The surface that this nanobody covers on ribosomal protein uL23, from Alphaproteobacteria, is formed by a helix, a short neighbouring strand and the segments near both ends of the chain. It mixes hydrophobic side chains with charged ones and exposed backbone. All structures and binding outcomes described here are computed; none has been measured.

Target sequence: MDATVDSYDSVLSPVITEKATMASQYNQVTFKVSINSSKPEIKKAVERIFGVQVIGINTIRVKGKLKKFKGKIGKTPAFKKAIVTLKEGDTIDITQNIQ

Starting nanobody sequence: QVQLVESGGGPVEAGGSLRLSCAASGRTSGILVTAWFRQAPGKEREFLSVLARSGKLESIADSVKGRFTMSRDPAKITVYLQMNGLKPEDTAVYYCAADSTYYFDLEELIRNFGDWGQGTQVTVSS

Predicted structure:
Amino acid sequence: MDATVDSYDSVLSPVITEKATMASQYNQVTFKVSINSSKPEIKKAVERIFGVQVIGINTIRVKGKLKKFKGKIGKTPAFKKAIVTLKEGDTIDITQNIQ
Amino acid sequence: QVQLVESGGGPVEAGGSLRLSCAASGRTSGILVTAWFRQAPGKEREFLSVLARSGKLESIADSVKGRFTMSRDPAKITVYLQMNGLKPEDTAVYYCAADSTYYFDLEELIRNFGDWGQGTQVTVSS
Repeated sequence: MDATVDSYDSVLSPVITEKATMASQYNQVTFKVSINSSKPEIKKAVERIFGVQVIGINTIRVKGKLKKFKGKIGKTPAFKKAIVTLKEGDTIDITQNIQ
Repeated sequence: QVQLVESGGGPVEAGGSLRLSCAASGRTSGILVTAWFRQAPGKEREFLSVLARSGKLESIADSVKGRFTMSRDPAKITVYLQMNGLKPEDTAVYYCAADSTYYFDLEELIRNFGDWGQGTQVTVSS
């Protein structure tokens, strides 16, 4: 079991963005997920939501940025990008209405 | 912007059935989950059922399990709520909701719907 900083098992929030469209040409789809998401959890979610088979996942951590708001220093939340590779023949089309 | 429009509500006798529909339009490609809620007069909004985009049932409330069935049209982003064995207690405004974020925790999923329809009235006479 991975030791997590938050023993509360952070909420996992797979987010589909418009940029995930570009990866679909290569049988890959990109999602924004919570920093505490694991590859097995992301795989399960994508397979459940879309009815596809996931054969690979690569993740990239994106750091939050410092900013000042009303005299207080805050930080935008860190998040994780998940690049999800689908089984040959499976696709996810999330590009509708981007035009 | 996703627009949700419920239909199929109306008066019905106790023991009867209704099928509600929720049609989605706009930026529907980002919808990951769709749900039904209801709100009776003077009460808090009650979760009923939630379906993943794939059509897989994520959850259904115990109060309606066995009587209500949620489904979707595989060709369109339209979801249905089949309500059988209706009781006067089912009288409420029924709302369709949709969201572009999927939460693994069911309680977070239920609390975080971002898009809502206007509601359709269901009135069950005794």

Residues are numbered sequentially along each chain, without an antibody numbering scheme. Each step edits the template, meaning the best binder so far, and is compared with it.

## Step 1: S54A

The binder's Ser54, in CDR2, hydrogen-bonds to the backbone of target Arg48, makes a backbone-to-backbone bond with Ile49 and rests against Phe50. If S54A is introduced, the target is predicted to find the binder a looser partner. No reliable pose emerges. Alanine lacks only the hydroxyl, so that group probably helps fasten CDR2 to the end of the target helix. The template stays.

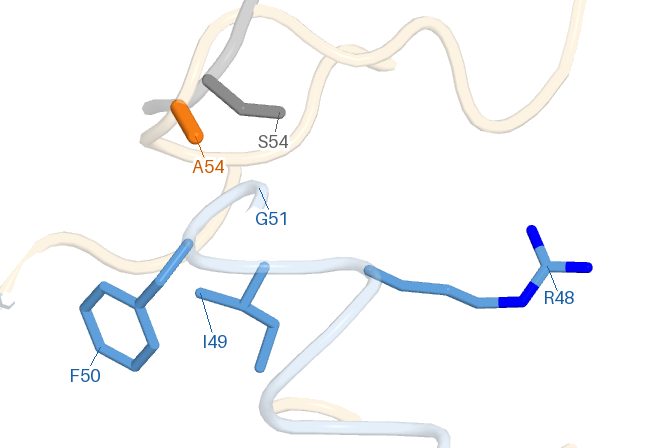
S54A beside target Arg48, Ile49 and Phe50, with the old side chain gray, the new one orange and target residues blue. Here and below, any dashes link polar atoms that lie close in one sampled model; only those that persist from model to model count as bonds in the text.

## Step 2: S100L

Ser100, in CDR3, only grazes the target's Pro14 and Ile16. Should S100L be made, recognition is predicted to continue about unaltered. Leucine brushes target Leu12, Ser13 and Pro14, while binder Lys56 and Glu58 ease away from target Arg48. The added bulk apparently finds no pocket, and the edit is not kept.

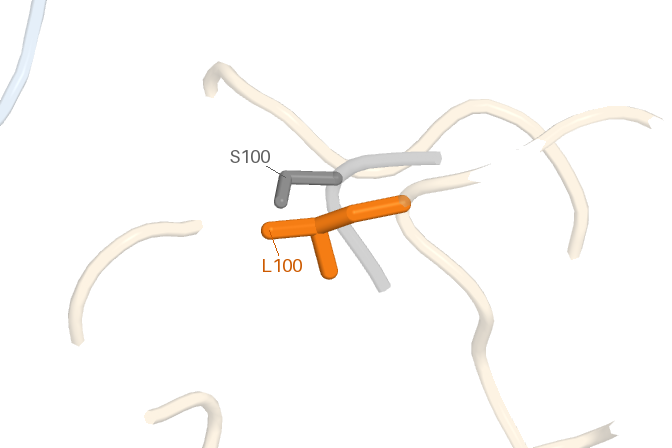
S100L, with no target residue near enough to be drawn.

## Step 3: L57I/S100H/Y103D

The binder's Leu57 lightly touches target Arg48, Ser100 skims Pro14 and Ile16, and Tyr103 lies against Val11. In predicted binding, the L57I/S100H/Y103D variant underperforms the template. Its placement is uncertain and it is dropped. Aspartate would be a poor cover for a hydrophobic valine, although the three edits cannot be separated.

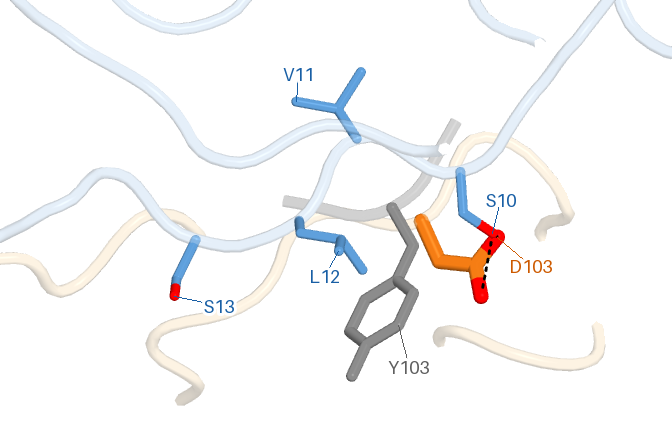
Y103D beside target Ser10, Val11, Leu12 and Ser13.

## Step 4: R53W/Y102L

The binder's Arg53 leans on target Phe50, and Tyr102 covers Ala45 and Ile49 on the helix. With R53W/Y102L, the target is expected to find the binder a looser partner. No dependable pose is found, and the template stands. Rigid tryptophan may fit badly where flexible arginine lay, or leucine may replace the flat ring poorly.

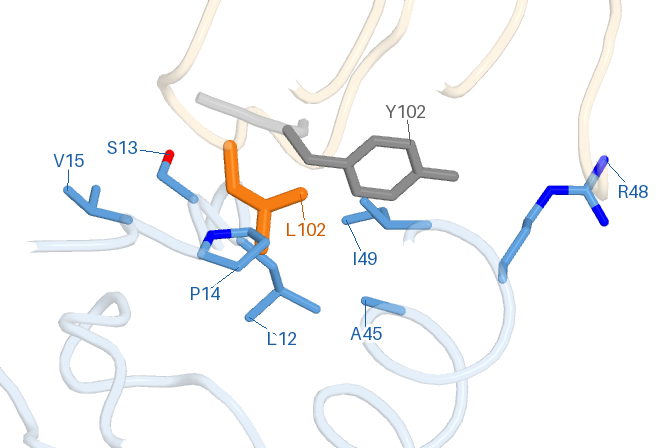
Y102L laid onto the template's pose, near target Leu12, Ala45 and Ile49.

## Step 5: S54N/F104Y

Here the binder's Ser54, bonded to the target backbone, changes together with Phe104, which sits against target Glu41 and Ala45. Should S54N/F104Y be made, modelled recognition deteriorates. The variant has no settled pose and is discarded. Asparagine can donate hydrogen bonds but perhaps not with serine's geometry; the effect of the tyrosine hydroxyl remains unknown.

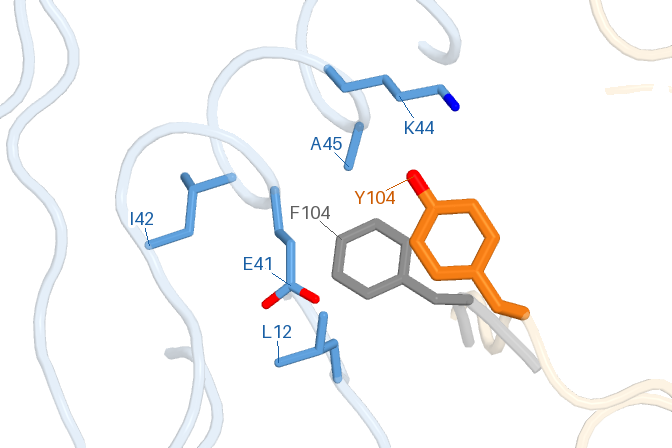
F104Y laid onto the template's pose, near target Leu12, Glu41 and Ala45.

## Step 6: G26S

Gly26, in CDR1, makes only glancing contact with target Asn97. The G26S variant's computed binding roughly parallels the template's. The pose shifts, yet serine merely brushes target Asn97 and Ile98. This position seems peripheral, and glycine is retained.

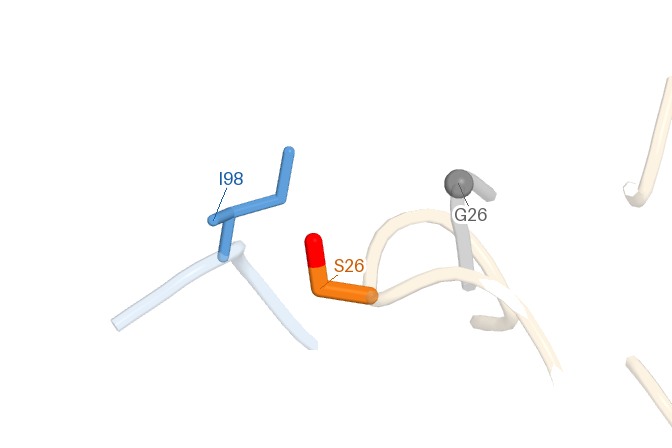
G26S near target Ile98, with the old binder laid onto the new pose.

## Step 7: S29M/S54L

The binder's Ser29 skims target Ile94, Gln96 and Asn97, while Ser54 bonds to the helix end. If S29M/S54L is engineered in, the binder is predicted to be a looser partner. It cannot be placed with confidence and is set aside. Leucine adds bulk and removes the hydroxyl at position 54, which could suffice whatever methionine does.

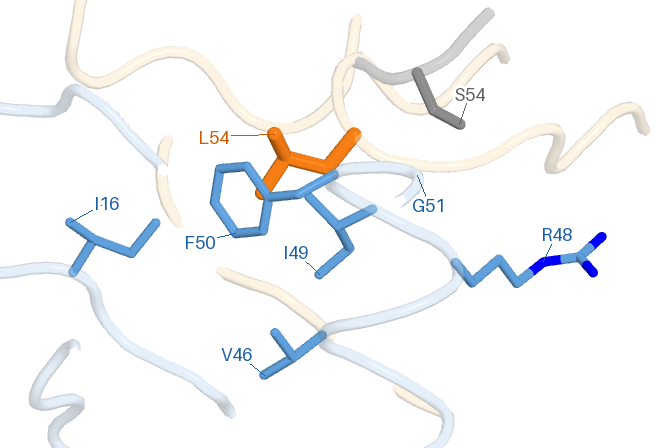
S54L laid onto the template's pose, near target Arg48, Ile49 and Phe50.

## Step 8: T101I

Thr101, in CDR3, has only a faint contact with target Val15. Should T101I be made, recognition is predicted to improve. Isoleucine settles against target Val11, although binder Glu58 loses its packing against target Arg48. Isoleucine keeps threonine's branched shape but is wholly nonpolar, which probably suits the valine. This variant becomes the template.

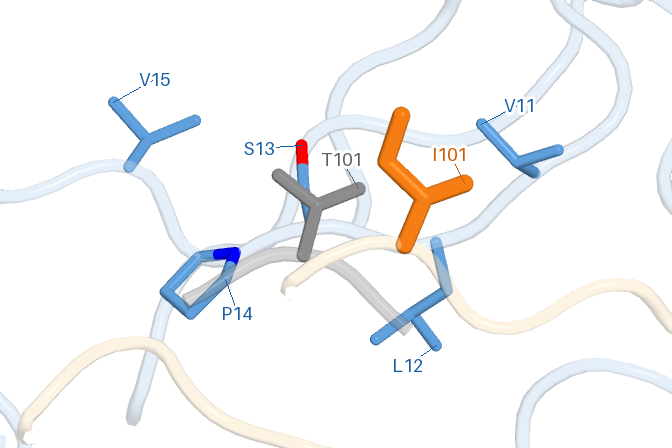
T101I beside the target stretch from Val11 to Val15.

## Step 9: Y102F/Y103H

The binder's Tyr102 now shares a backbone hydrogen bond with target Leu12 and covers Ala45 and Ile49; Tyr103 rests on Val11. The Y102F/Y103H variant's predicted binding falls far below the template's. No trustworthy pose remains, so it is not kept. Both edits preserve a ring, and the contacts do not explain why the pair costs so much on this template.

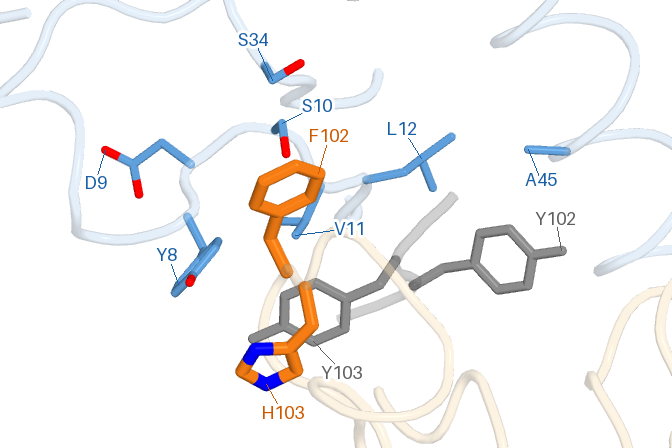
Y102F/Y103H laid onto the template's pose, near target Asp9, Val11, Leu12 and Ala45.

## Step 10: A52L/K56E/Y102F

The binder's Ala52 scarcely reaches target Arg48 and Ile49, Lys56 presses its positive charge close to Arg48, and Tyr102 bridges Leu12 and the helix. With A52L/K56E/Y102F, the target is predicted to find the binder a tighter partner.

Leu52 fills in against target Arg48 and Ile49, and Glu56 forms a salt bridge with Arg48. Phe102 keeps the bond to target Leu12 and the contact with Ile49, but leaves Ala45. Fuller packing and the exchange of repulsion for attraction are plausible causes, though neither is isolated. All three edits enter the template.

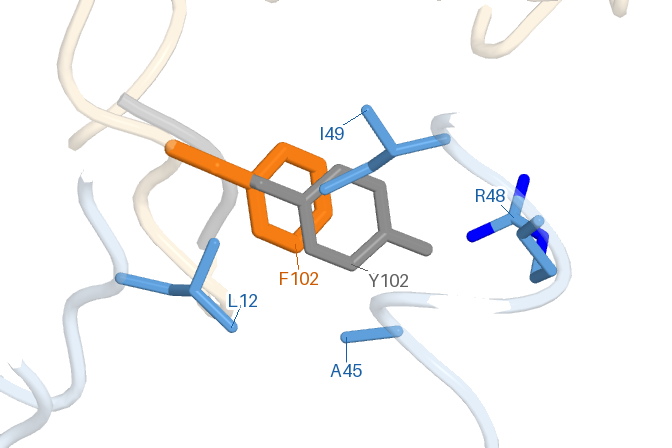
Y102F among target Leu12, Ala45, Arg48 and Ile49.

## Step 11: S29I/R53Y/F104L

The binder's Ser29 grazes target Ile16, Ile94 and Gln96, and Arg53 lies on Phe50 while bonding to the Asp93 backbone. Binder Phe104 makes a backbone bond with target Ser10 and contacts Ser10, Leu12, Glu41 and Ala45. Should S29I/R53Y/F104L be made, predicted recognition deteriorates sharply.

Ile29 nestles against target Ile16, Ile94 and Thr95, and Tyr53 keeps arginine's contacts while adding Gln96. Leu104, however, loses target Leu12 and Ala45. The ring spanning strand and helix may matter more than the additions, but no edit can be singled out. The template is unchanged.

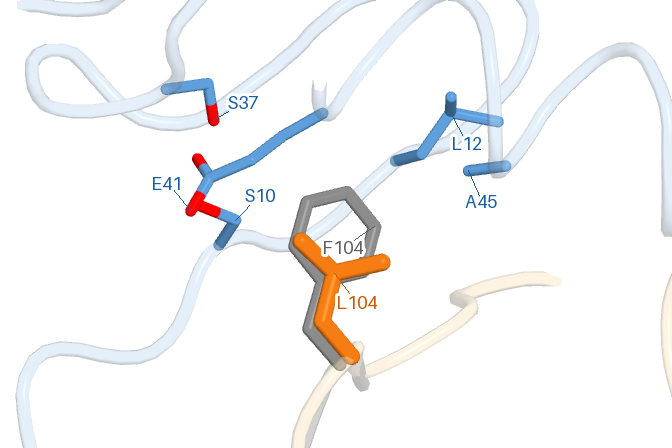
F104L near target Ser10, Leu12, Glu41 and Ala45.

## Step 12: G30L/D99N

Gly30, in CDR1, just reaches target Pro14, and Asp99, in CDR3, has no lasting target contact. The G30L/D99N variant's modelled binding outperforms the template's. Leu30 lies against target Pro14 and Ile16, while Asn99 stays off the interface. Covering this hydrophobic patch is the likelier cause, though removing a charge could act indirectly. Both edits are carried forward.

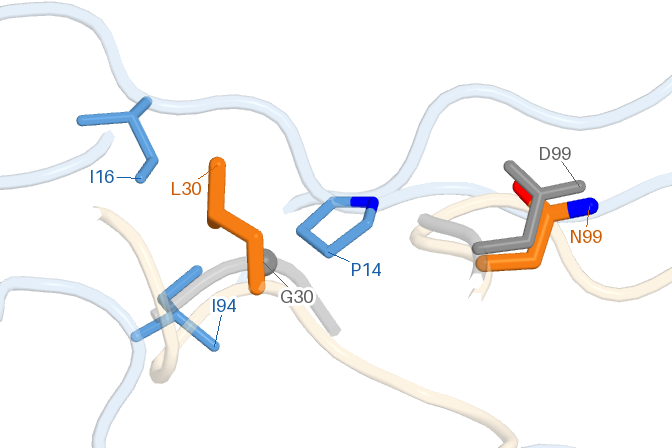
G30L/D99N, shown with target Pro14, Ile16 and Ile94.

## Step 13: S54G/I101T/I110L

The binder's Ser54 still bonds to the target helix, Ile101 rests on target Val11, and Ile110 makes no steady contact. If S54G/I101T/I110L is introduced, the binder is expected to be a far looser partner. It has no credible pose and is dropped. The variant removes the serine hydroxyl and undoes step 8, so two losses probably add up.

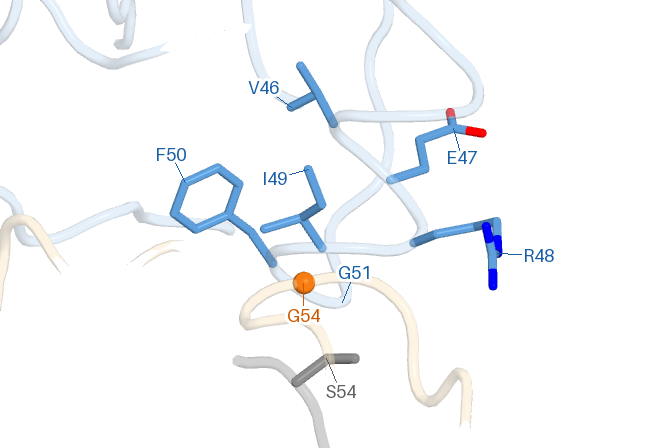
S54G laid onto the template's pose, near target Arg48, Ile49 and Phe50.

## Step 14: G26D/L32D/S54T

The binder's Gly26 brushes target Asn97, Leu32 sits among Leu12, Pro14, Ile49 and Phe50, and Ser54 holds the helix end. Should G26D/L32D/S54T be made, computed recognition deteriorates greatly. The pose is left undetermined, and the template stays. Burying aspartate in that hydrophobic cluster is probably costly. Threonine keeps a hydroxyl but may crowd position 54, which this combination cannot establish.

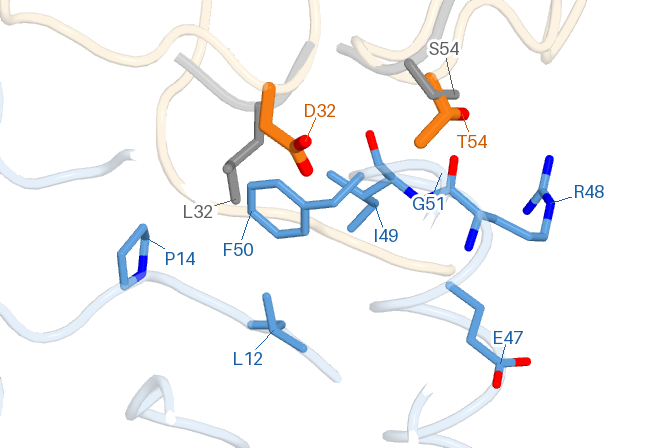
L32D/S54T laid onto the template's pose, near target Leu12, Pro14, Ile49 and Phe50.

## Step 15: Y103H/L109M

The binder's Tyr103 lies against target Val11, whereas Leu109 has no persistent contact. In predicted binding, the Y103H/L109M variant outperforms the template, which it replaces. His103 retains target Val11, and both touches and hydrogen-bonds to Asp9. Binder Asp105 also gains contact with Asp9, including a backbone hydrogen bond. Met109 remains off the target.

The compact polar ring seems to suit this acidic edge, though it is not tested alone. The template now holds both Phe102 and His103, the pair that fared badly in step 9, so their effect appears to depend on the surrounding sequence.

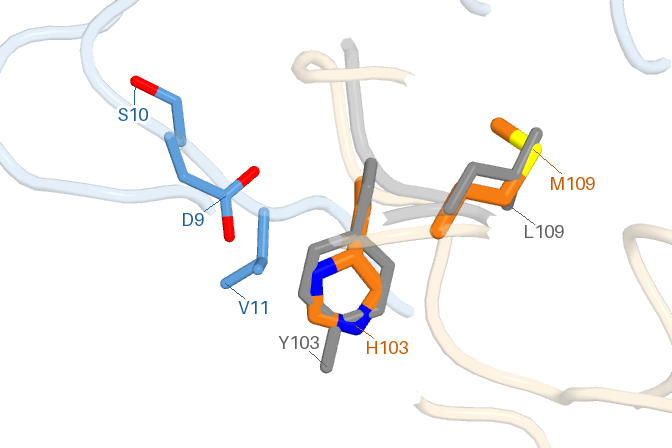
Y103H/L109M, shown with target Asp9, Ser10 and Val11.

## Step 16: F102L

The binder's Phe102 bonds through its backbone to target Leu12 and rests on Ile49. With F102L, the target is predicted to find the binder a looser partner. Leucine preserves both interactions, and binder Phe104 even regains target Leu12, so the contacts do not explain the loss. A broad ring may simply fill the space better, consistent with step 4. Phenylalanine stays.

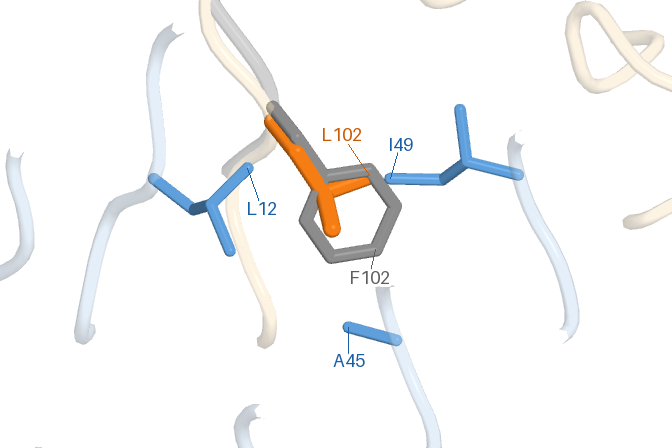
F102L between target Leu12, Ala45 and Ile49.

## The resulting design

The best design is that of step 15, which carries G30L/A52L/K56E/D99N/T101I/Y102F/Y103H/L109M. Its interface is modelled with confidence, and its predicted binding is far better than that of the starting nanobody.

Final sequence: QVQLVESGGGPVEAGGSLRLSCAASGRTSLILVTAWFRQAPGKEREFLSVLLRSGELESIADSVKGRFTMSRDPAKITVYLQMNGLKPEDTAVYYCAANSIFHFDLEEMIRNFGDWGQGTQVTVSS

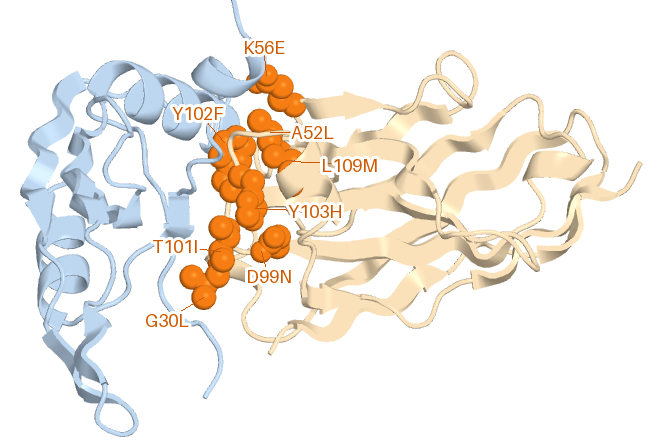
The whole final complex, with the target pale blue, the binder pale orange and side chains that differ from the start as orange spheres.

## What the target asks of a binder

At the end of the target helix, the predictions favor serine at binder position 54, bonded to the backbone of Arg48 and Ile49. Every variant replacing it fares worse, though only alanine is tested alone. Target Arg48 is well matched by binder Glu56 and Glu58, with Leu52 alongside, while binder Arg53 links target Phe50 and Asp93.

Across the hydrophobic surface, they favor nonpolar binder residues: Leu30 over target Pro14 and Ile16, Leu32 against Pro14, Ile49 and Phe50, and Ile101 on Val11. In CDR3 they favor aromatic rings at 102 and 104, whose backbones bond to target Leu12 and Ser10, and, in the final context, histidine at 103 facing target Asp9.

The changes to avoid are loss of Ser54 and leucine at 102. On the weaker evidence of combined edits, the predictions also disfavor aspartate at 32 or 103, leucine at 104, bulky aromatics at 53 and a positive charge beside target Arg48.